# Substitutions in a nanobody against RelE

The target is the bacterial addiction module toxin RelE.

Target sequence: MAKKYVVVITPSAQKDLNEIKSYFTNVLKTSSNSVFEKFLEQVRILKNHPFTYSVHQDPLLKLIGYRVIPIDNYLMFYVVRGNVVQIHRVLYAKRNYMLLLGFEK

Starting nanobody, numbered sequentially along its chain: EVQLVESGGGVVQPGGSLRLSCAASGSTDGFDFIAWYRQAPGKQRELVALIDAFGYANSADSVKGRFTISRVNAKDTVYLQMNSLRPEDTALYYCYMVLIRRSVVSQYWGQGTLVTVSS

Co-folded model of the target and the binder:
């Protein structure tokens, strides 16, 4: 009895992914294939198991409903809206990133 | 640099309504989240409502069903419609905005607008 979800990559998440690819190509001078393969694997998992990661405890992120998946040095932010999983952002994970997202005092 | 300007605060009777506005000025290509916070005397600042860039809006449990956040599509102007106001809603209300570009997080706060609910 597997419930299947539709996974949507929002325009902002697509822009994030394009910037990651550009960073690897133009700054690091190397391939981003490994990161993108891991991203696609998470998308496949989310189609059937979108609740594996719990909603973030920060009051702001919790009210939005954000769940966060680490992928290498990146964080993938997504929400579940009915039968749709919306991937909103894919951001470089800085040391205090969650503090910068408004969990900061 | 973005500047947030709140307006619409004032004195209102219990059971009344007010509509707060938050206008963003400066160079923005949009936002990730806009929220309203409030702070009553002697209390911690608390989240009241939020809206994201995709139009998802939600209100905190303490005001759910009474306060609604909304946005005008063509502008970076966000509204907080406050209905069935109670004395406990008396507070300084702040607009808050998060903008994330190339993994740089920018946070902006307004100066606040005062709401007083009293007879």
């Amino acid at each position: 009895m597997a419930k299947k979800y539709v996974v949507v990559i929002t325009p902002s998440a697509q822009k994030d992914l394009n910037e990651i690819k550009s960073y690897f190509t133009n700054v690091l001078k190397t391939s981003s294939n490994s990161v993108f393969e891991k991203f696609l694997e998470q998308v496949r998992i989310l189609k059937n198991h979108p609740f594996t990661y719990s909603v973030h405890q920060d009051p702001l992120l919790k009210l939005i409903g954000y769940r966060v998946i680490p992928i290498d040095n990146y964080l993938m932010f997504y929400v579940v809206r009915g039968n749709v999983v919306q991937i909103h952002r894919v951001l470089y994970a800085k040391r205090n990133y969650m503090l910068l997202l408004g969990f900061e005092k | 640099e973005v500047q947030l300007v709140e307006s619409g605060g004032g004195v209102v009777q219990p059971g009344g309504s007010l509509r707060l506005s938050c206008a963003a000025s400066g160079s923005t290509d949009g936002f990730d989240f806009i929220a309203w916070y409030r702070q009553a005397p002697g209390k911690q600042r608390e989240l009241v409502a939020l809206i994201d860039a995709f139009g998802y809006a939600n209100s905190a449990d303490s005001v759910k069903g009474r306060f609604t956040i909304s946005r005008v599509n063509a502008k970076d102007t966000v509204y907080l419609q406050m209905n069935s106001l109670r004395p406990e809603d008396t507070a300084l209300y702040y607009c808050y905005m998060v903008l994330i570009r190339r993994s740089v997080v920018s946070q902006y706060w307004g100066q606040g607008t005062l709401v007083t609910v009293s007879s």

All structures and outcomes here are computed predictions, and experiments might show something different.

## Round 1: L50F and Y56F

True or false: L50F with Y56F is predicted to favor binding over the starting design.

False; predicted binding falls sharply. In CDR2, L50 rests against target L60, L63 and I64, and Y56 against target I64 and R81. The variant has no reliable placement. A ring at 50 may crowd this hydrophobic patch, but the pair cannot establish that. The starting design remains the current lead.

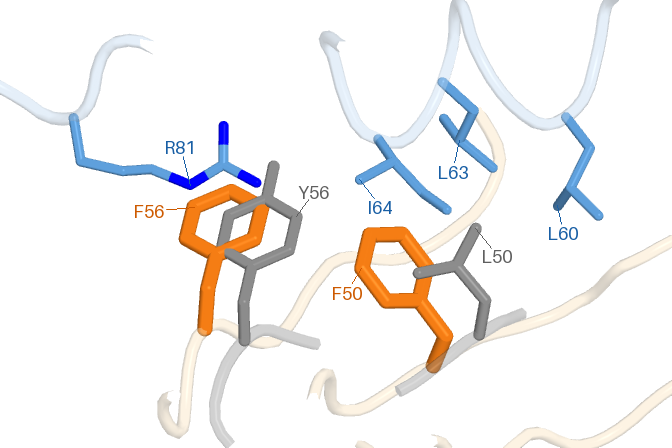
L50F and Y56F beside target L60, L63, I64 and R81, with old side chains gray, new ones orange and target residues blue. Dashes in these pictures mark polar contacts in a single prediction; the text goes by what most predictions agree on, which may be fewer bonds.

## Round 2: Y96N, V104D and Q107V

How is the Y96N, V104D, Q107V variant expected to bind compared with the current lead?

Far more weakly, in the prediction. In CDR3, Y96 grazes target L60 and L101, Q107 grazes target L99 and L100, and V104 has no lasting contact. No dependable complex emerges, and these light contacts do not explain why.

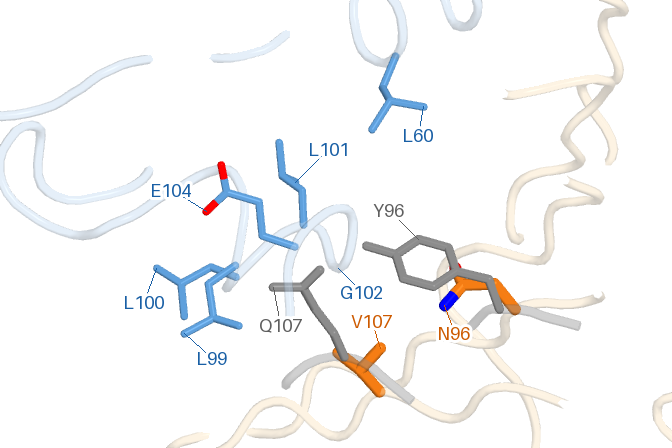
Q107V and Y96N near target L60, L99, L100 and L101.

## Round 3: F54I and Q107T

Does F54I with Q107T improve predicted binding?

No, it declines steeply. F54 in CDR2 lies against target T10 and H88, whereas binder Q107 makes only glancing contact. The variant cannot be placed with confidence. Branched isoleucine may fit poorly where the ring lies, though either substitution could be responsible.

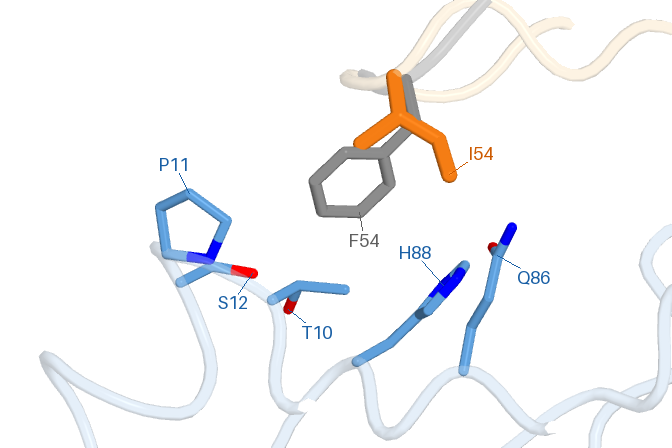
F54I, overlaid on the earlier pose, near target T10 and H88.

## Round 4: R102Y

In which direction does R102Y push predicted binding?

Downward. R102 in CDR3 brushes target E19, while the tyrosine leans on target K15. The nanobody shifts: its Y96 and Q107 gain contacts with target G102, but its I100 loses a backbone hydrogen bond to target R89. The rearrangement apparently costs more than it returns.

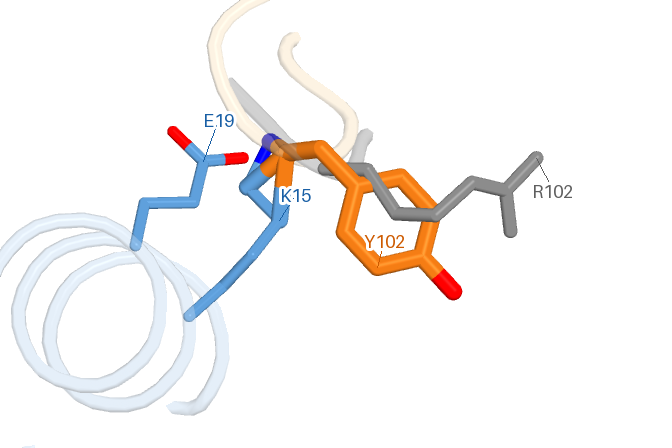
R102Y near target K15 and E19, with the old binder overlaid on the new pose.

## Round 5: F33L and N58I

Does F33L with N58I raise predicted binding?

It doesn't; it lowers it greatly. F33 in CDR1 contacts target I64 and Y66, and N58 in CDR2 touches target L63 and hydrogen-bonds to its backbone. The variant finds no convincing pose. An isoleucine side chain cannot make that bond, a plausible cause that is not tested alone.

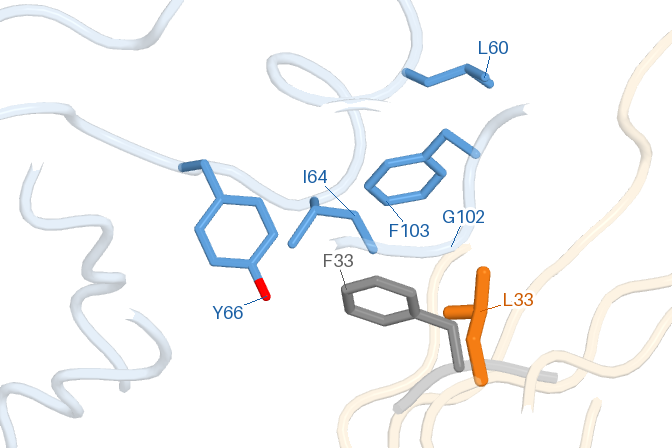
F33L near target L60, I64 and Y66.

## Round 6: Y56F

True or false: Y56F alone is predicted to favor binding.

False; it strongly disfavors modelled binding. Binder Y56 sits against target I64 and R81, and removing just its hydroxyl leaves the pose uncertain. The polar tip seems important, although these packing contacts do not show why. This substitution could suffice to explain round 1.

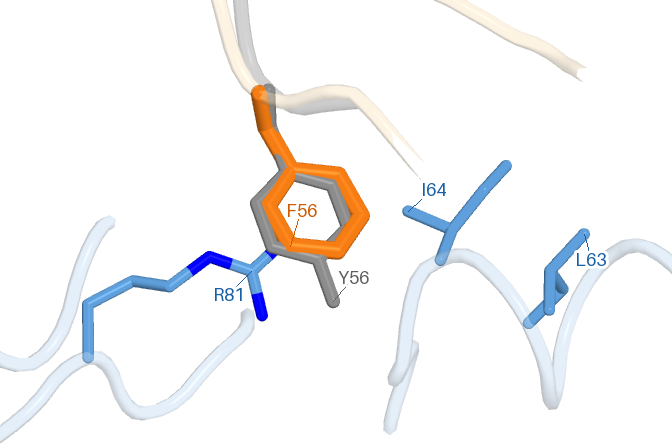
Y56F beside target L63, I64 and R81.

## Round 7: F33I and Y96F

How is the F33I, Y96F variant expected to bind compared with the current lead?

It is predicted to bind more tightly. Binder residue 33 keeps target I64 and trades target Y66 for L60. Binder residue 96 goes from skimming target L60 and L101 to settling against L60, while binder V105 loses target L100. Better hydrophobic cover of L60 may explain the gain, with neither substitution isolated. Both carry forward into the current lead.

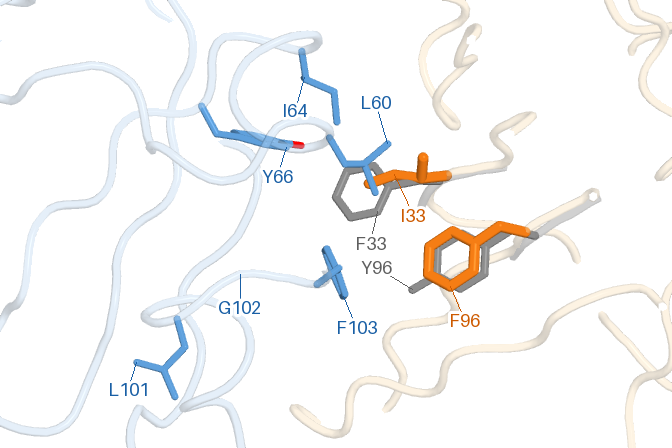
F33I and Y96F around target L60, I64 and Y66.

## Round 8: I100V

Does I100V improve predicted binding over the current lead?

No, the two are about on a par. Either CDR3 side chain nestles against target R89 and L91, suggesting that isoleucine's extra carbon is dispensable. Binder V105 gains packing and a backbone hydrogen bond with target N96, without evident benefit. The current lead keeps I100.

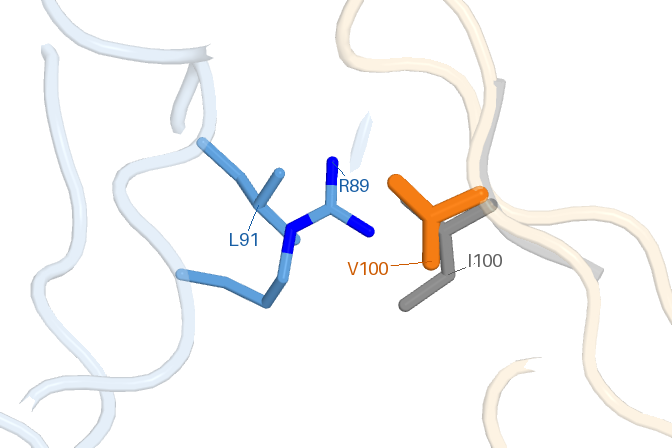
I100V beside target R89 and L91.

## Round 9: F54H

Which way does F54H move predicted binding?

Upward. Histidine keeps phenylalanine's contacts with target T10 and H88, while framework L47 loses touch with target P59. A more polar ring may suit the polar threonine and histidine, though no new bond accounts for the gain. F54H joins the current lead.

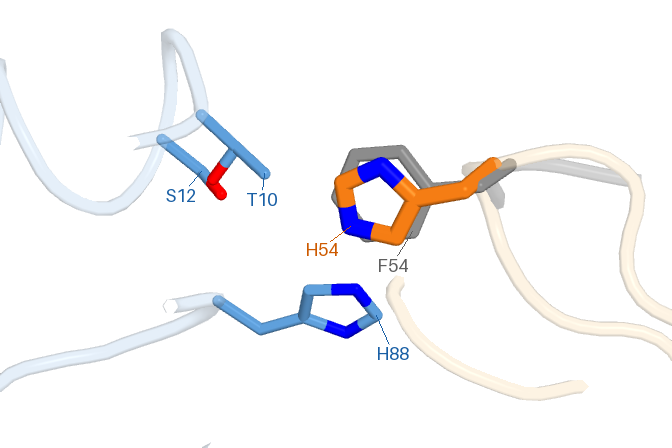
F54H near target T10, S12 and H88.

## Round 10: D52E, H54E and S106N

Do D52E, H54E and S106N together raise predicted binding?

They do. D52 in CDR2 hardly reaches target I64, R81 and H88; glutamate, one carbon longer, forms a salt bridge with R81. Binder E54 still meets target T10 and H88, and binder residue 106 has no stable contact before or after.

Elsewhere, binder I100 gains a backbone hydrogen bond to target R89, and binder Y56 loses one to the backbone of target L63. The salt bridge is an attractive explanation, but its share is unknown. All three substitutions enter the current lead.

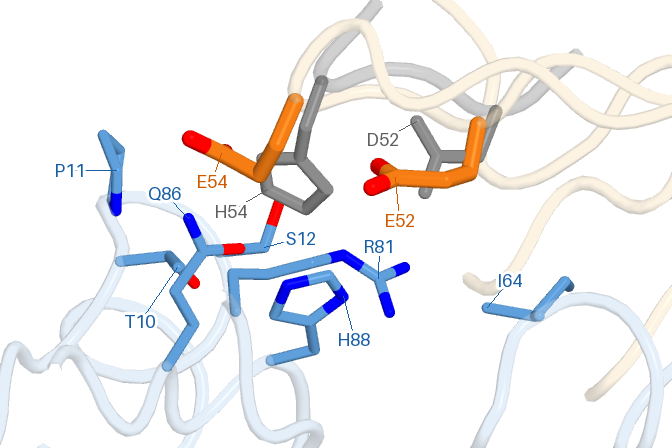
H54E and D52E near target T10, R81 and H88.

## Round 11: D32R and R102Y

True or false: D32R with R102Y is predicted to favor binding.

False; expected binding drops heavily. D32 in CDR1 forms a salt bridge with target R89, and binder R102 lightly touches target E19. The variant has no trustworthy pose. Reversing the charge at 32 probably turns attraction into repulsion, but R102Y, unfavorable alone in round 4, may contribute.

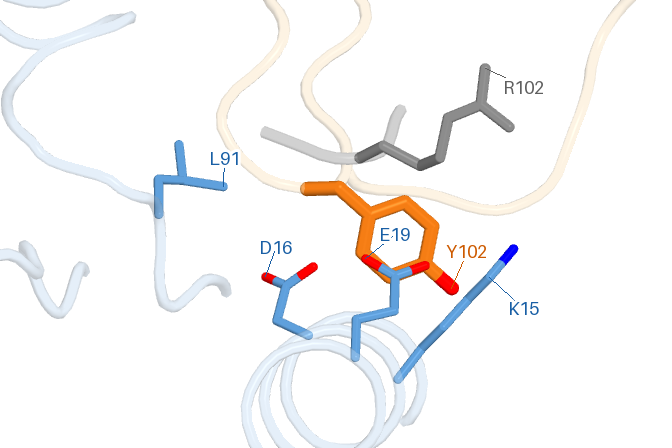
R102Y, overlaid on the earlier pose, near target K15, D16 and E19.

## Round 12: V105N

How is the V105N variant expected to bind compared with the current lead?

It is predicted to bind much more weakly. V105 in CDR3 only skims target N96, L99 and F103, yet asparagine leaves no credible complex. A hydrophobic, branched residue may support the loop's shape; the contacts alone do not explain so large a loss.

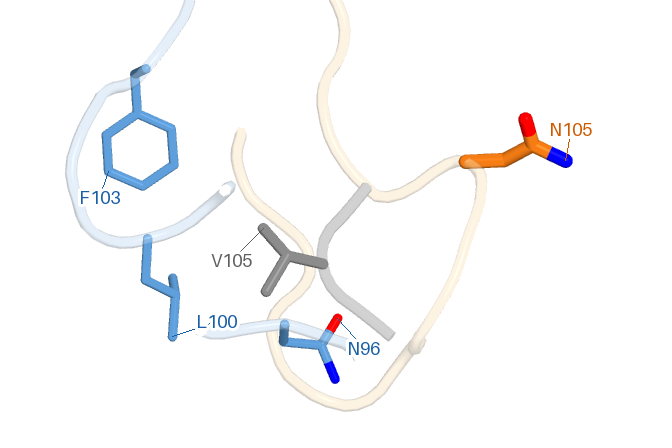
V105N, overlaid on the earlier pose, near target N96, L100 and F103.

## Round 13: I100Q and Q107K

Does I100Q with Q107K improve predicted binding?

No, it declines severely. Binder I100 fits against target R89 and L91, with its backbone bonded to R89, and binder Q107 now rests on target F103. The variant's placement is unresolved. Adding polarity at 100 or charge at 107 could each disturb this packing.

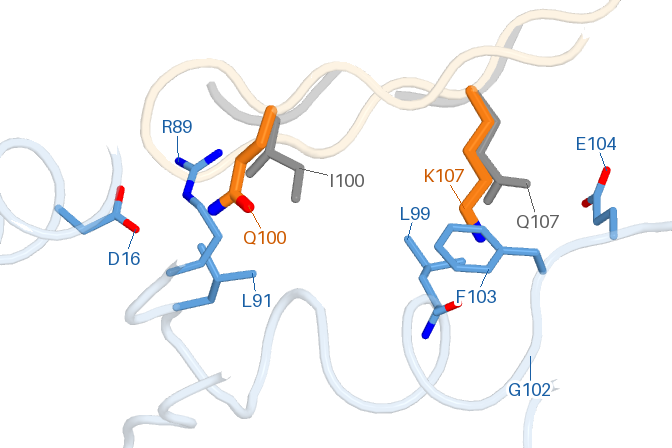
Q107K and I100Q, overlaid on the earlier pose, near target R89, L91 and F103.

## Round 14: N58W, S59Y and R102H

In which direction do N58W, S59Y and R102H push predicted binding?

Far downward. Binder N58 hydrogen-bonds to the backbone of target L63, while binder S59 and R102 merely brush target L63 and E19, respectively. No reliable pose remains. As in round 5, losing the small amide at 58 may matter, though accompanying substitutions again obscure the cause.

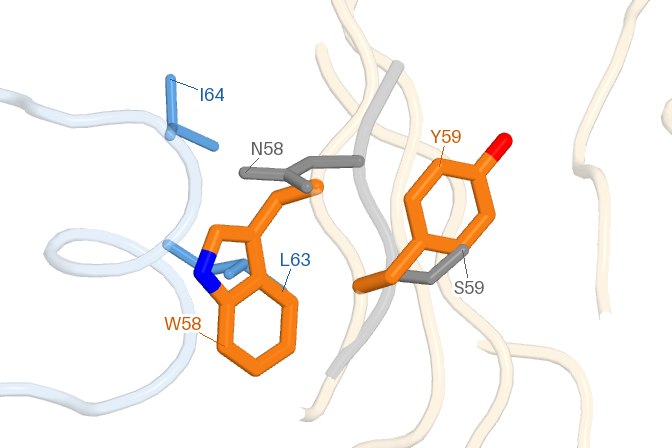
N58W and S59Y, overlaid on the earlier pose, beside target L63 and I64.

## Round 15: Y56I

Does Y56I raise predicted binding?

It doesn't; it lowers it sharply. Tyrosine spans target I64 and R81, whereas isoleucine scarcely reaches R81. Binder E54 also loses target T10 and H88, and binder N58 loses its hydrogen bond to target L63. New contacts from binder L47 to target P59 and binder E52 to target I64 do not compensate. The tyrosine appears to help seat CDR2.

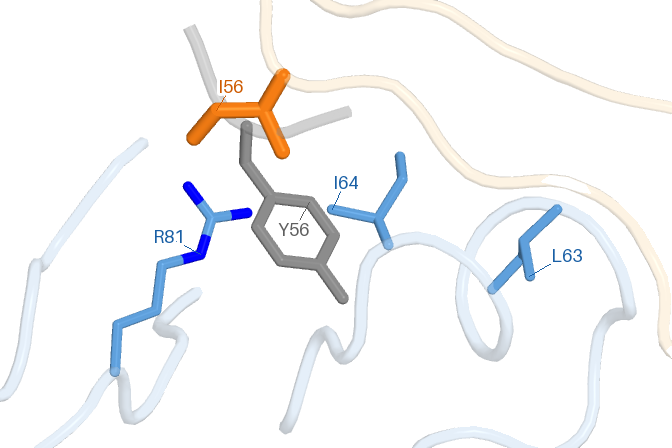
Y56I beside target L63, I64 and R81.

## Round 16: Y56I and S59L

True or false: Y56I with S59L is predicted to favor binding over the current lead.

False; computed binding is far weaker. The tyrosine lying on target I64 and R81 is gone again, and binder residue 59, previously just grazing target L63, offers no rescue. The complex becomes uncertain. Given round 15, Y56I is probably enough to explain the decline.

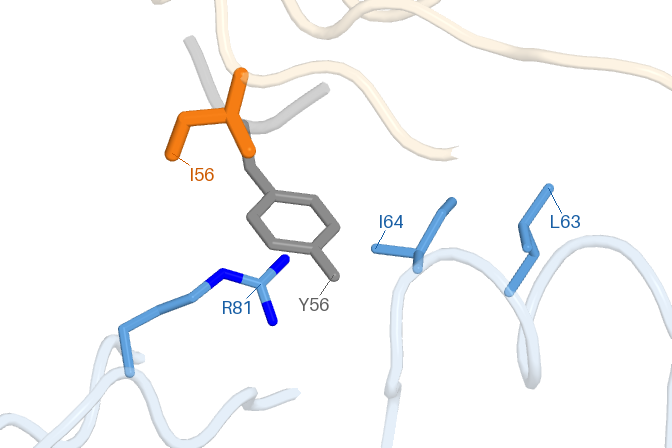
Y56I in the double variant, near target L63, I64 and R81.

## Round 17: Q107L

How is the Q107L variant expected to bind compared with the current lead?

Far more weakly, as modelled. Glutamine rests on target F103, while leucine only brushes target L99 and L100. Losses spread through CDR3: F96 leaves target L60, and I100 and S103 lose hydrogen bonds to target R89 and Y92, respectively. Binder Y56 regains its bond to the backbone of target L63, which is not enough. Glutamine may position the loop in a way the more hydrophobic leucine cannot.

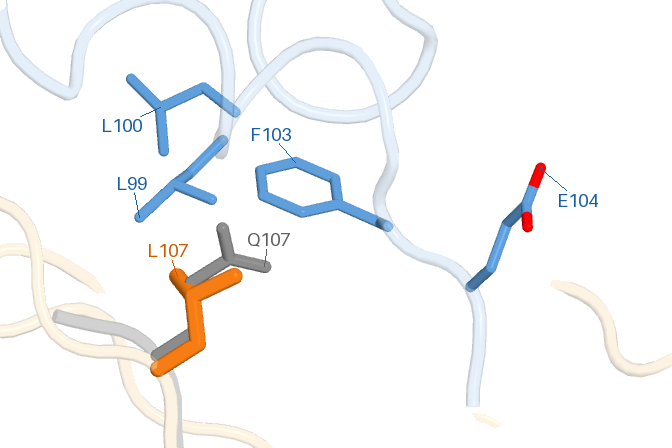
Q107L near target L99, L100, F103 and E104.

## The design with F33I, D52E, F54E, Y96F and S106N

The best design comes from round 10. It is predicted to bind far better than the start, and its interface is modelled with confidence.

Final sequence: EVQLVESGGGVVQPGGSLRLSCAASGSTDGFDIIAWYRQAPGKQRELVALIEAEGYANSADSVKGRFTISRVNAKDTVYLQMNSLRPEDTALYYCFMVLIRRSVVNQYWGQGTLVTVSS

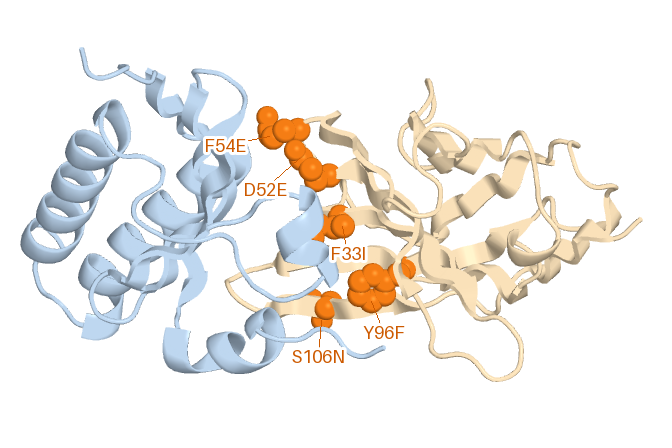
The final complex, with RelE pale blue, the nanobody pale orange and side chains that differ from the start as orange spheres.

## What does RelE want from a binder?

The predictions favor hydrophobic cover of target L60, L63 and I64, supplied by binder I33, L47, L50 and F96. They also favor acidic partners for two arginines: binder D32 for target R89, and binder E52 for target R81.

In CDR2, they favor tyrosine at 56 and support keeping N58 for its bond to the target backbone. Histidine surpasses phenylalanine at 54, and glutamate fits there in combination with other substitutions. In CDR3, isoleucine or valine serves at 100, S103 bonds to the backbone of target Y92, and F96, V98 and Q107 gather around target F103.

The predictions argue against Y56F, Y56I, R102Y, V105N and Q107L, each unfavorable alone. Reversing the charge at binder position 32, putting a bulky hydrophobic residue at 58 or making 100 polar also looks risky, though that evidence comes only from combinations. Even a lightly contacting residue, such as binder V105, should not be assumed free to change.